Engineer: The target is the putative Se/S carrier protein-like domain-containing protein from Treponema.

Target sequence: MKEYLITFHTHYDSLVCMRAVNKTDNAKTGELTAKLVPVPRSVSSSCGTALKLIFKEGLAFDKDYFSQFDYDAFYYLSEDGKYVEV

Starting nanobody, numbered sequentially along the chain: EVQLVESGGGLVQAGGSLRLSCAASGFSVSINSMYWYRQAPGKEREWVAAIFRDGSTSYADSVKGRFTISRDNSKNTVYLQMNSLKPEDTAVYYCNVYLENEDGDVDEYWGQGTQVTVSS

Analyst: All structures and effects here are computed rather than measured, with each outcome resting on how a predicted interface scores.

Engineer: The first mutant is E108D, in CDR3, where the binder's Glu108 forms a salt bridge with target Lys23. What happens?

Analyst: Predicted affinity is higher, and this becomes the parent. Asp108 keeps the bridge to Lys23 and also pairs with target Arg19, which now lies against binder Val106 too. The shorter side chain seems to place its charge within reach of both basic residues.

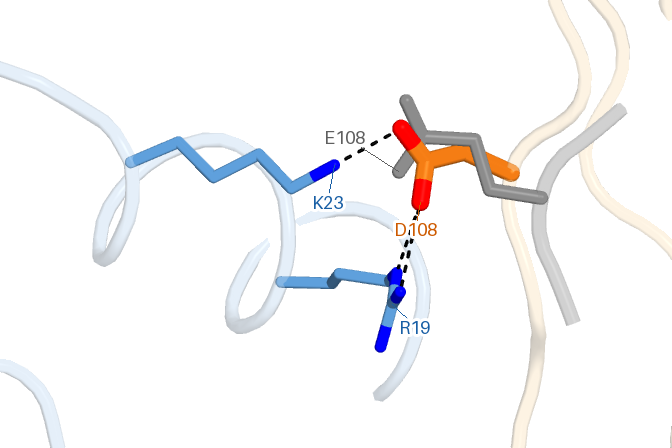
E108D beside target Arg19 and Lys23, with the old side chain gray, the new one orange and target residues blue. Each close-up shows one of several predicted models, with close polar atoms joined by dashes; the text counts only contacts that most of the models share.

Engineer: Phe52 in CDR2 rests against target Gln68, Phe69 and Asp70. What does F52Y do?

Analyst: It scores far below the parent, with no reliable placement on the target. The added hydroxyl may change how the ring sits, but there are no contacts to confirm that.

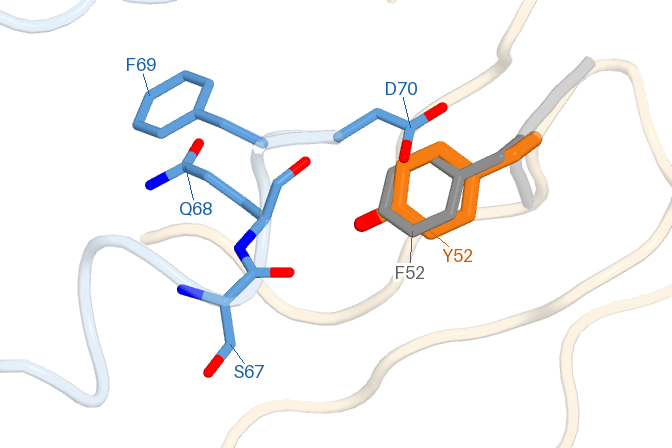
F52Y overlaid on the parent's pose, near target Gln68, Phe69 and Asp70.

Engineer: And Y35K/F52N/D107Y? Besides Phe52, it replaces Tyr35, which grazes target Val16 and Gln68, and Asp107, which grazes target Arg19.

Analyst: Computed binding goes down sharply, and the complex becomes uncertain. Losing aromatic surface, particularly at 35, is a possible cause, though no single mutation can be blamed.

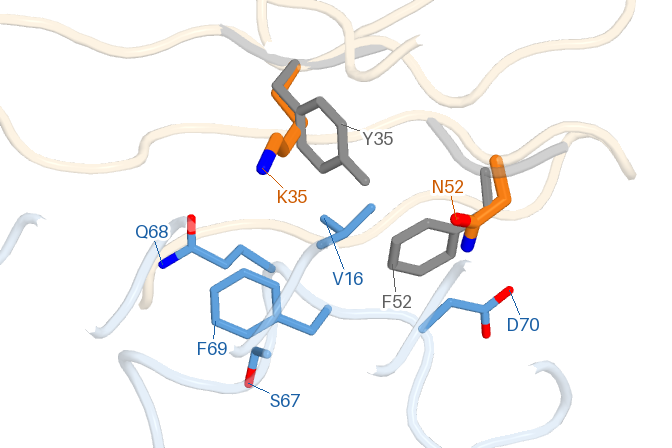
F52N and Y35K overlaid on the parent's pose, with target Val16 and Ser67 through Asp70.

Engineer: D108M replaces the aspartate that pairs with target Arg19 and Lys23. How does it fare?

Analyst: It is expected to reduce affinity greatly, and no dependable binding mode emerges. Methionine cannot form salt bridges, which suggests this basic patch needs an acidic partner.

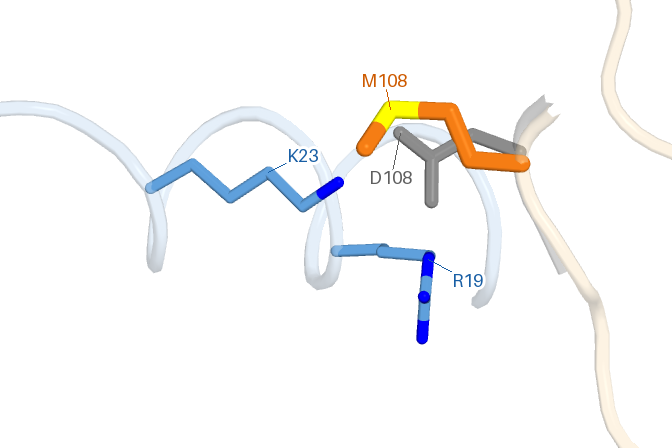
D108M overlaid on the parent's pose, beside target Arg19 and Lys23.

Engineer: Ser58 in CDR2 hydrogen-bonds to the backbone of target Ser67. What about S58M?

Analyst: Predicted affinity is much lower, and the nanobody's position is unresolved. A hydrophobic side chain may be a poor neighbor for that polar stretch of backbone.

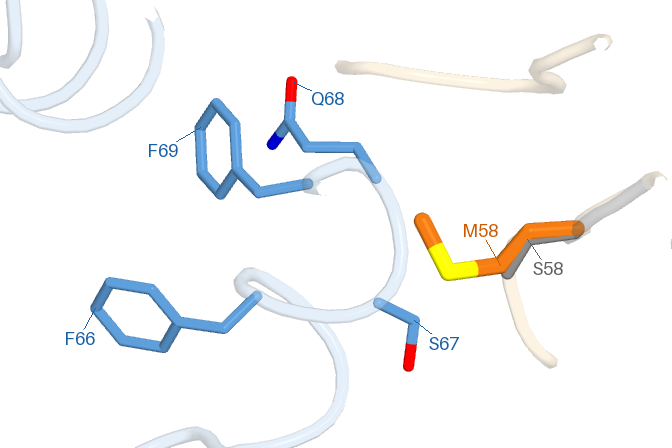
S58M overlaid on the parent's pose, near target Phe66 through Phe69.

Engineer: Next is Y35F/R53S/Y98W. Tyr35 skims target Val16 and Gln68, and Arg53 leans on target Tyr12. Tyr98 in CDR3 makes a backbone hydrogen bond with Tyr12 and covers target Val16 and Arg19.

Analyst: The mutant is predicted to impair binding severely and has no trustworthy pose. Tryptophan may be too bulky against the target helix, or the lost hydroxyl and arginine may matter; their effects cannot be separated.

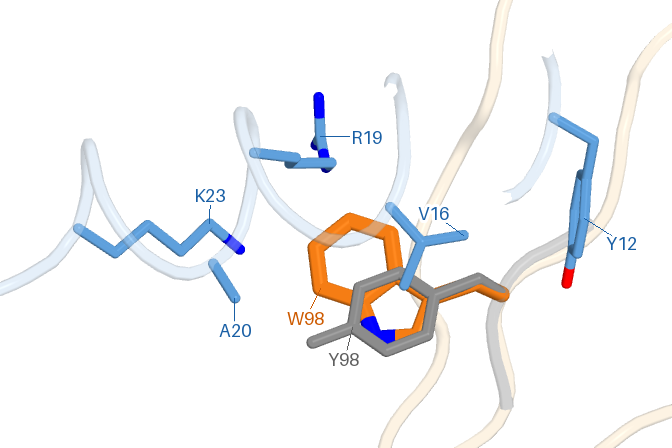
Y98W overlaid on the parent's pose, with target Tyr12, Val16 and Arg19.

Engineer: How about D54S/S58K/D108E? Asp54 has no stable contact, Ser58 bonds to target Ser67, and Asp108 bridges target Arg19 and Lys23.

Analyst: Computed binding is essentially unchanged, so the parent stays. Ser54 and Lys58 only brush target Asp70 and Ser67, respectively, Glu108 pairs with Lys23 alone, and binder Trp47 loses contact with Ser67. The contacts don't explain why these losses cost so little.

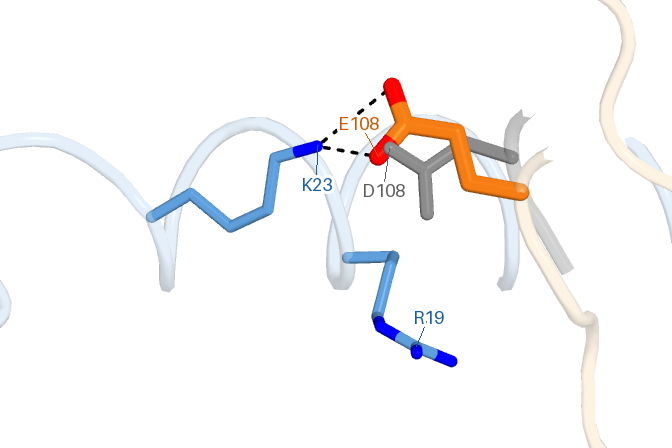
D108E beside target Arg19 and Lys23.

Engineer: S28T/Y59H/E100R changes Ser28 in CDR1 and Tyr59 in CDR2, neither in regular contact with the target, and Glu100 in CDR3, which lies against target Tyr12.

Analyst: It scores above the parent, and all three mutations carry forward. Arg100 touches target Leu15 as well as Tyr12, while Thr28 and His59 make no lasting contact. Arginine's longer reach is a plausible explanation, but this mutant doesn't isolate it.

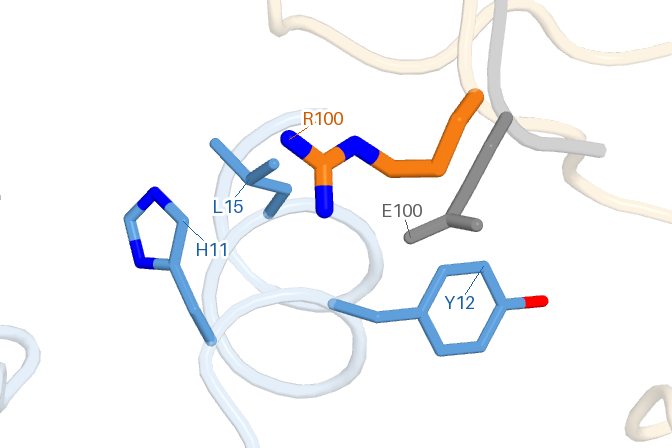
E100R with target His11, Tyr12 and Leu15.

Engineer: Then S58K/R100E/D108E. In the new parent, Ser58 bonds to target Ser67, Arg100 meets target Tyr12 and Leu15, and Asp108 pairs with target Arg19 and Lys23.

Analyst: Predicted affinity is far lower. Lys58 keeps the backbone bond, but Glu100 loses Leu15 and Glu108 loses Arg19, which pairs with binder Asp105 instead. Binder Arg53 also loses a salt bridge to target Asp13, and binder Val106 its contact with target Val16. Several losses along the target helix may add up.

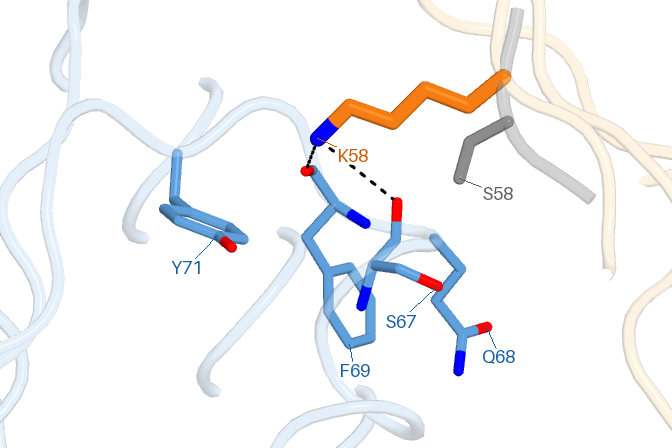
S58K near target Ser67, Gln68 and Phe69.

Engineer: What does F52R do? It removes the CDR2 ring that sits on target Gln68, Phe69 and Asp70.

Analyst: It is expected to enhance affinity and becomes the parent. Arg52 hydrogen-bonds to the backbone of target Ser67 and lies against Asp70. Binder Tyr35 now settles on Gln68, and binder Asp108 on target Lys23. A flexible, positive hydrogen-bond donor probably suits this polar, acidic site, although no salt bridge from Arg52 appears.

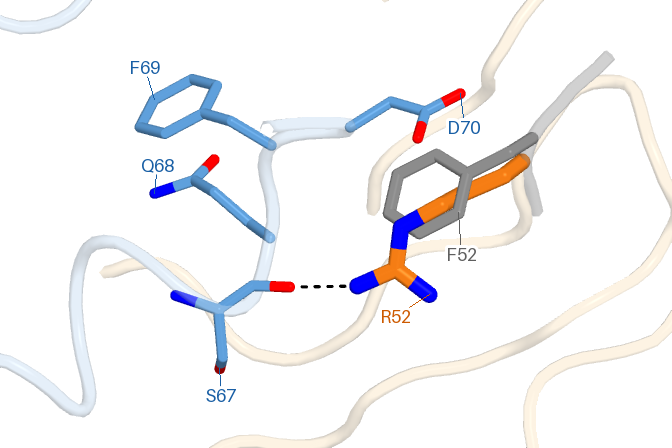
F52R with target Ser67 through Asp70.

Engineer: Consider Y35D/Y98R/G104P. Tyr35 rests on target Gln68, Tyr98 engages target Tyr12, Val16 and Arg19, and Gly104 just reaches target Leu15.

Analyst: Computed binding goes down steeply, leaving no credible arrangement of the complex. Arg98 could repel Arg19, Asp35 gives up a ring, and proline could distort CDR3. Any of these might contribute.

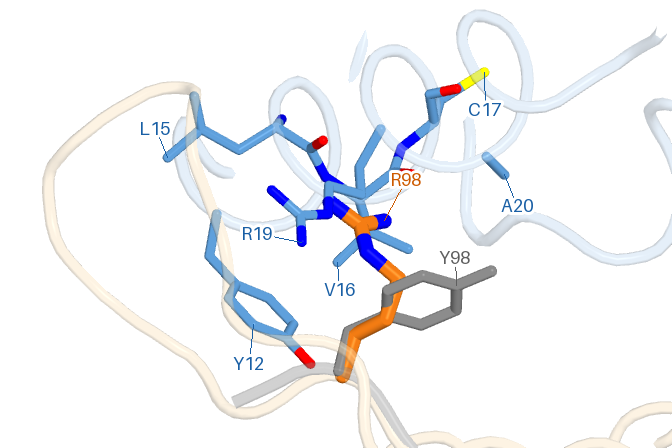
Y98R overlaid on the parent's pose, near target Tyr12, Val16 and Arg19.

Engineer: And A50E/R53K/Y98I? Ala50 touches target Gln68. Arg53 lies on target Tyr12 and forms salt bridges with target Asp13 and Asp70, while Tyr98 has the same helix contacts as before.

Analyst: This scores well below the parent, and the docking is too uncertain to read. Glutamate may crowd Gln68, and the other replacements may fit their sites less well, but the cause is unresolved.

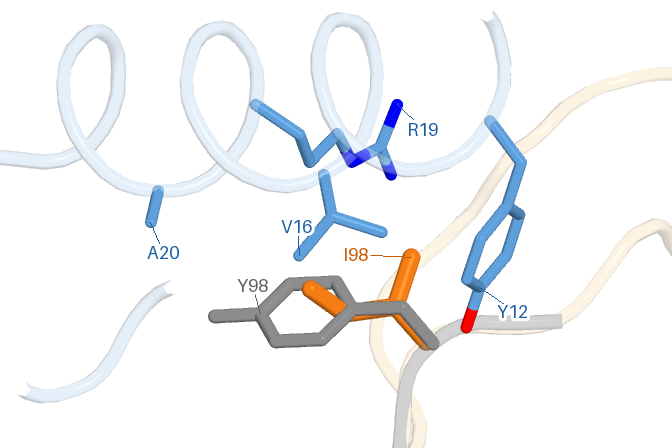
Y98I from the triple mutant overlaid on the parent's pose, with target Tyr12, Val16 and Arg19.

Engineer: Y35S changes only the CDR1 tyrosine that rests on target Gln68. What is the result?

Analyst: It is predicted to impair binding greatly. Ser35 hardly reaches Gln68, and a new contact between binder Tyr98 and target Ala20 doesn't compensate. The ring likely fills space that serine leaves empty.

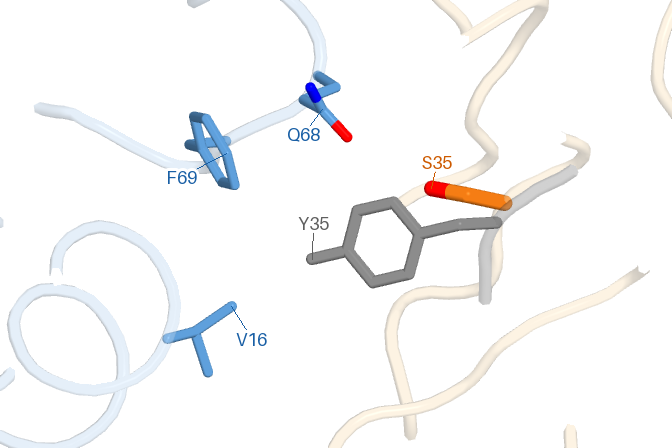
Y35S with target Val16, Gln68 and Phe69.

Engineer: What about Y98I alone, replacing the tyrosine that meets target Tyr12, Val16 and Arg19?

Analyst: Predicted affinity is much lower, with no settled pose. This mutation is therefore damaging without A50E or R53K. A short, branched side chain probably cannot cover Val16 and Arg19 as a flat ring does.

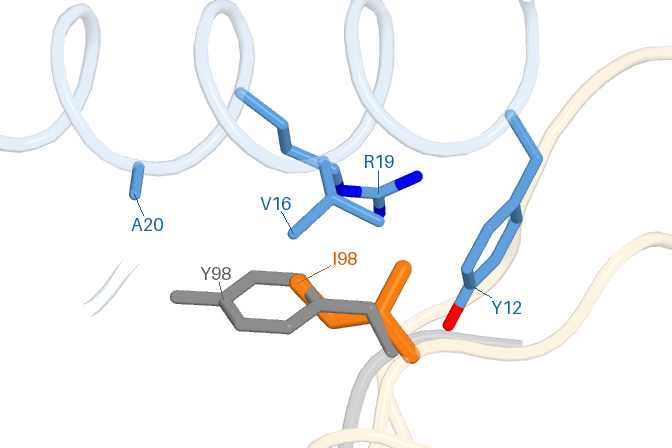
Y98I near target Tyr12, Val16, Arg19 and Ala20.

Engineer: Asn32 in CDR1 makes only glancing contact with target Tyr12. How does N32L fare?

Analyst: Computed binding goes down. Leu32 does lie against Tyr12, and binder Asp108 gains packing with target Arg19, but binder Arg53 loses its own contact with Tyr12. The leucine may displace a more useful partner for that ring.

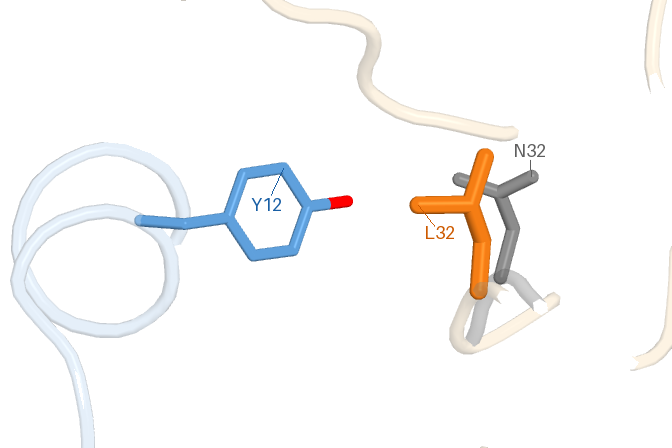
N32L beside target Tyr12.

Engineer: Next is R53K/Y98T/V106A. Arg53 bridges target Asp13 and Asp70, and Tyr98 lies on the target helix. Val106 nestles among target Tyr12, Leu15, Val16 and Arg19, with a backbone hydrogen bond to Arg19.

Analyst: The combination is expected to reduce affinity substantially, and no reliable complex is predicted. Shrinking both 98 and 106 plausibly removes much of the hydrophobic packing, though each mutation's share is unknown.

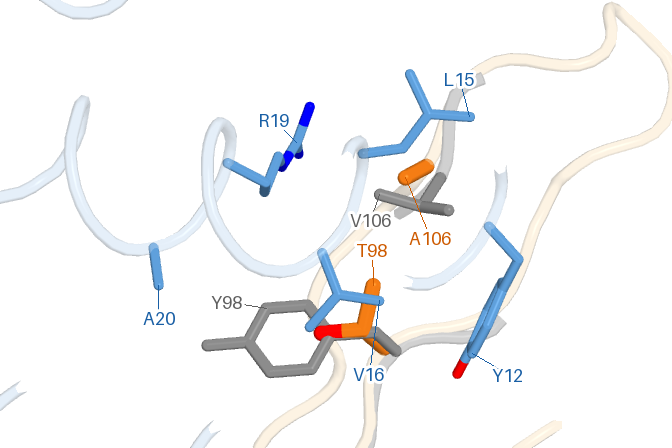
Y98T and V106A overlaid on the parent's pose, with target Tyr12, Leu15, Val16 and Arg19.

Engineer: R52K/S58A/D108E alters both residues that bond to the backbone of target Ser67, plus the aspartate paired with target Arg19 and Lys23. What follows?

Analyst: It scores far below the parent. Lys52 keeps its backbone bond and Glu108 both salt bridges, but Ala58 merely touches Ser67. In the binder's framework, Glu44 and Asp61 lose hydrogen bonds to target Asp25 and Asp64, and Trp47 loses contact with Ser67. Together these conservative changes may shift how the nanobody sits.

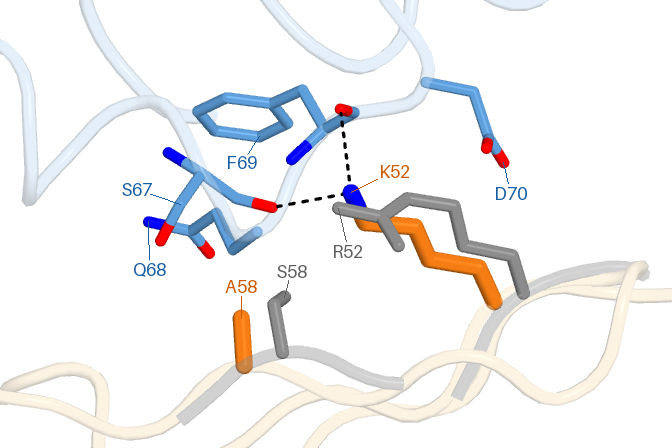
R52K and S58A with target Ser67 through Asp70.

Engineer: R53F puts a ring in place of the CDR2 arginine that contacts target Tyr12, Asp13 and Asp70.

Analyst: Computed binding goes down heavily, and the placement is uncertain. Phenylalanine could in principle stack with Tyr12, but it cannot pair with either aspartate, so the lost charge is a likely cause.

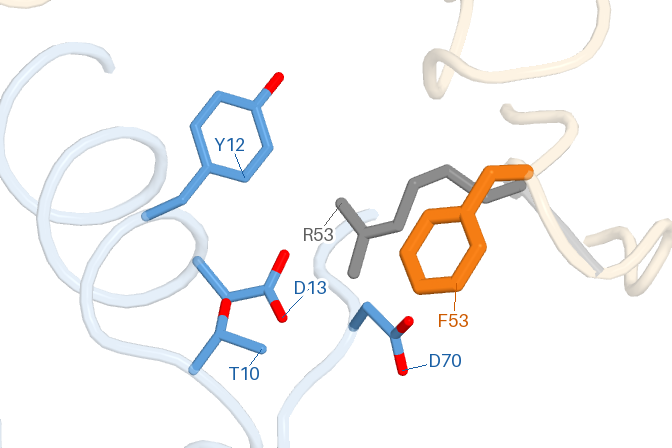
R53F overlaid on the parent's pose, near target Tyr12, Asp13 and Asp70.

Engineer: And R52Y? Arg52 bonds to the backbone of target Ser67 and rests on target Asp70.

Analyst: Predicted affinity is far lower. Tyr52 bonds to the backbone of target Gln68 instead and touches target Phe69 and Asp70. Binder Tyr35 loses its packing on Gln68, and binder Glu44 its bond and packing with target Asp25. As suspected for F52Y, accommodating the rigid ring with its hydroxyl may disturb the wider fit.

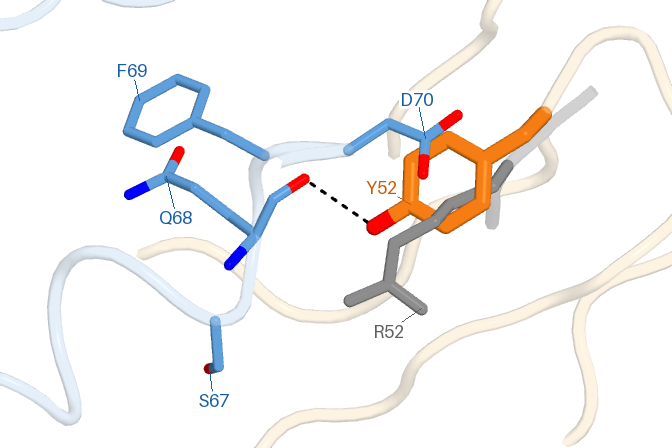
R52Y with target Ser67 through Asp70.

Engineer: Which design is best overall?

Analyst: The one carrying S28T/F52R/Y59H/E100R/E108D. It scores far above the starting nanobody, and its interface is predicted with confidence.

Final sequence: EVQLVESGGGLVQAGGSLRLSCAASGFTVSINSMYWYRQAPGKEREWVAAIRRDGSTSHADSVKGRFTISRDNSKNTVYLQMNSLKPEDTAVYYCNVYLRNEDGDVDDYWGQGTQVTVSS

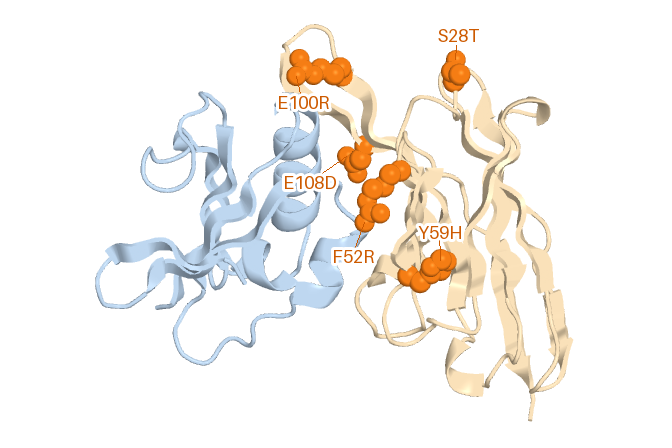
The final complex, with the target pale blue, the binder pale orange and side chains that differ from the start as orange spheres.

Engineer: What does this target want from a binder?

Analyst: Along the target helix from Tyr12 to Lys23, the predictions favor hydrophobic cover flanked by matching charges. Binder Tyr98 and Val106 supply the cover. An acid at 108, preferably aspartate, meets target Arg19 and Lys23, while arginine at 53 meets target Asp13 and Asp70. Arg100 may help too, although it and Val106 are never changed in isolation.

Around target Ser67 to Asp70, they favor arginine at binder position 52, a polar residue such as serine at 58, and tyrosine at 35, supported by framework Tyr37 and Trp47.

They disfavor tyrosine at 52, hydrophobic replacements at 53, 58 or 108, smaller side chains at 35 or 98, and leucine at 32, where a new contact comes at the expense of an existing one.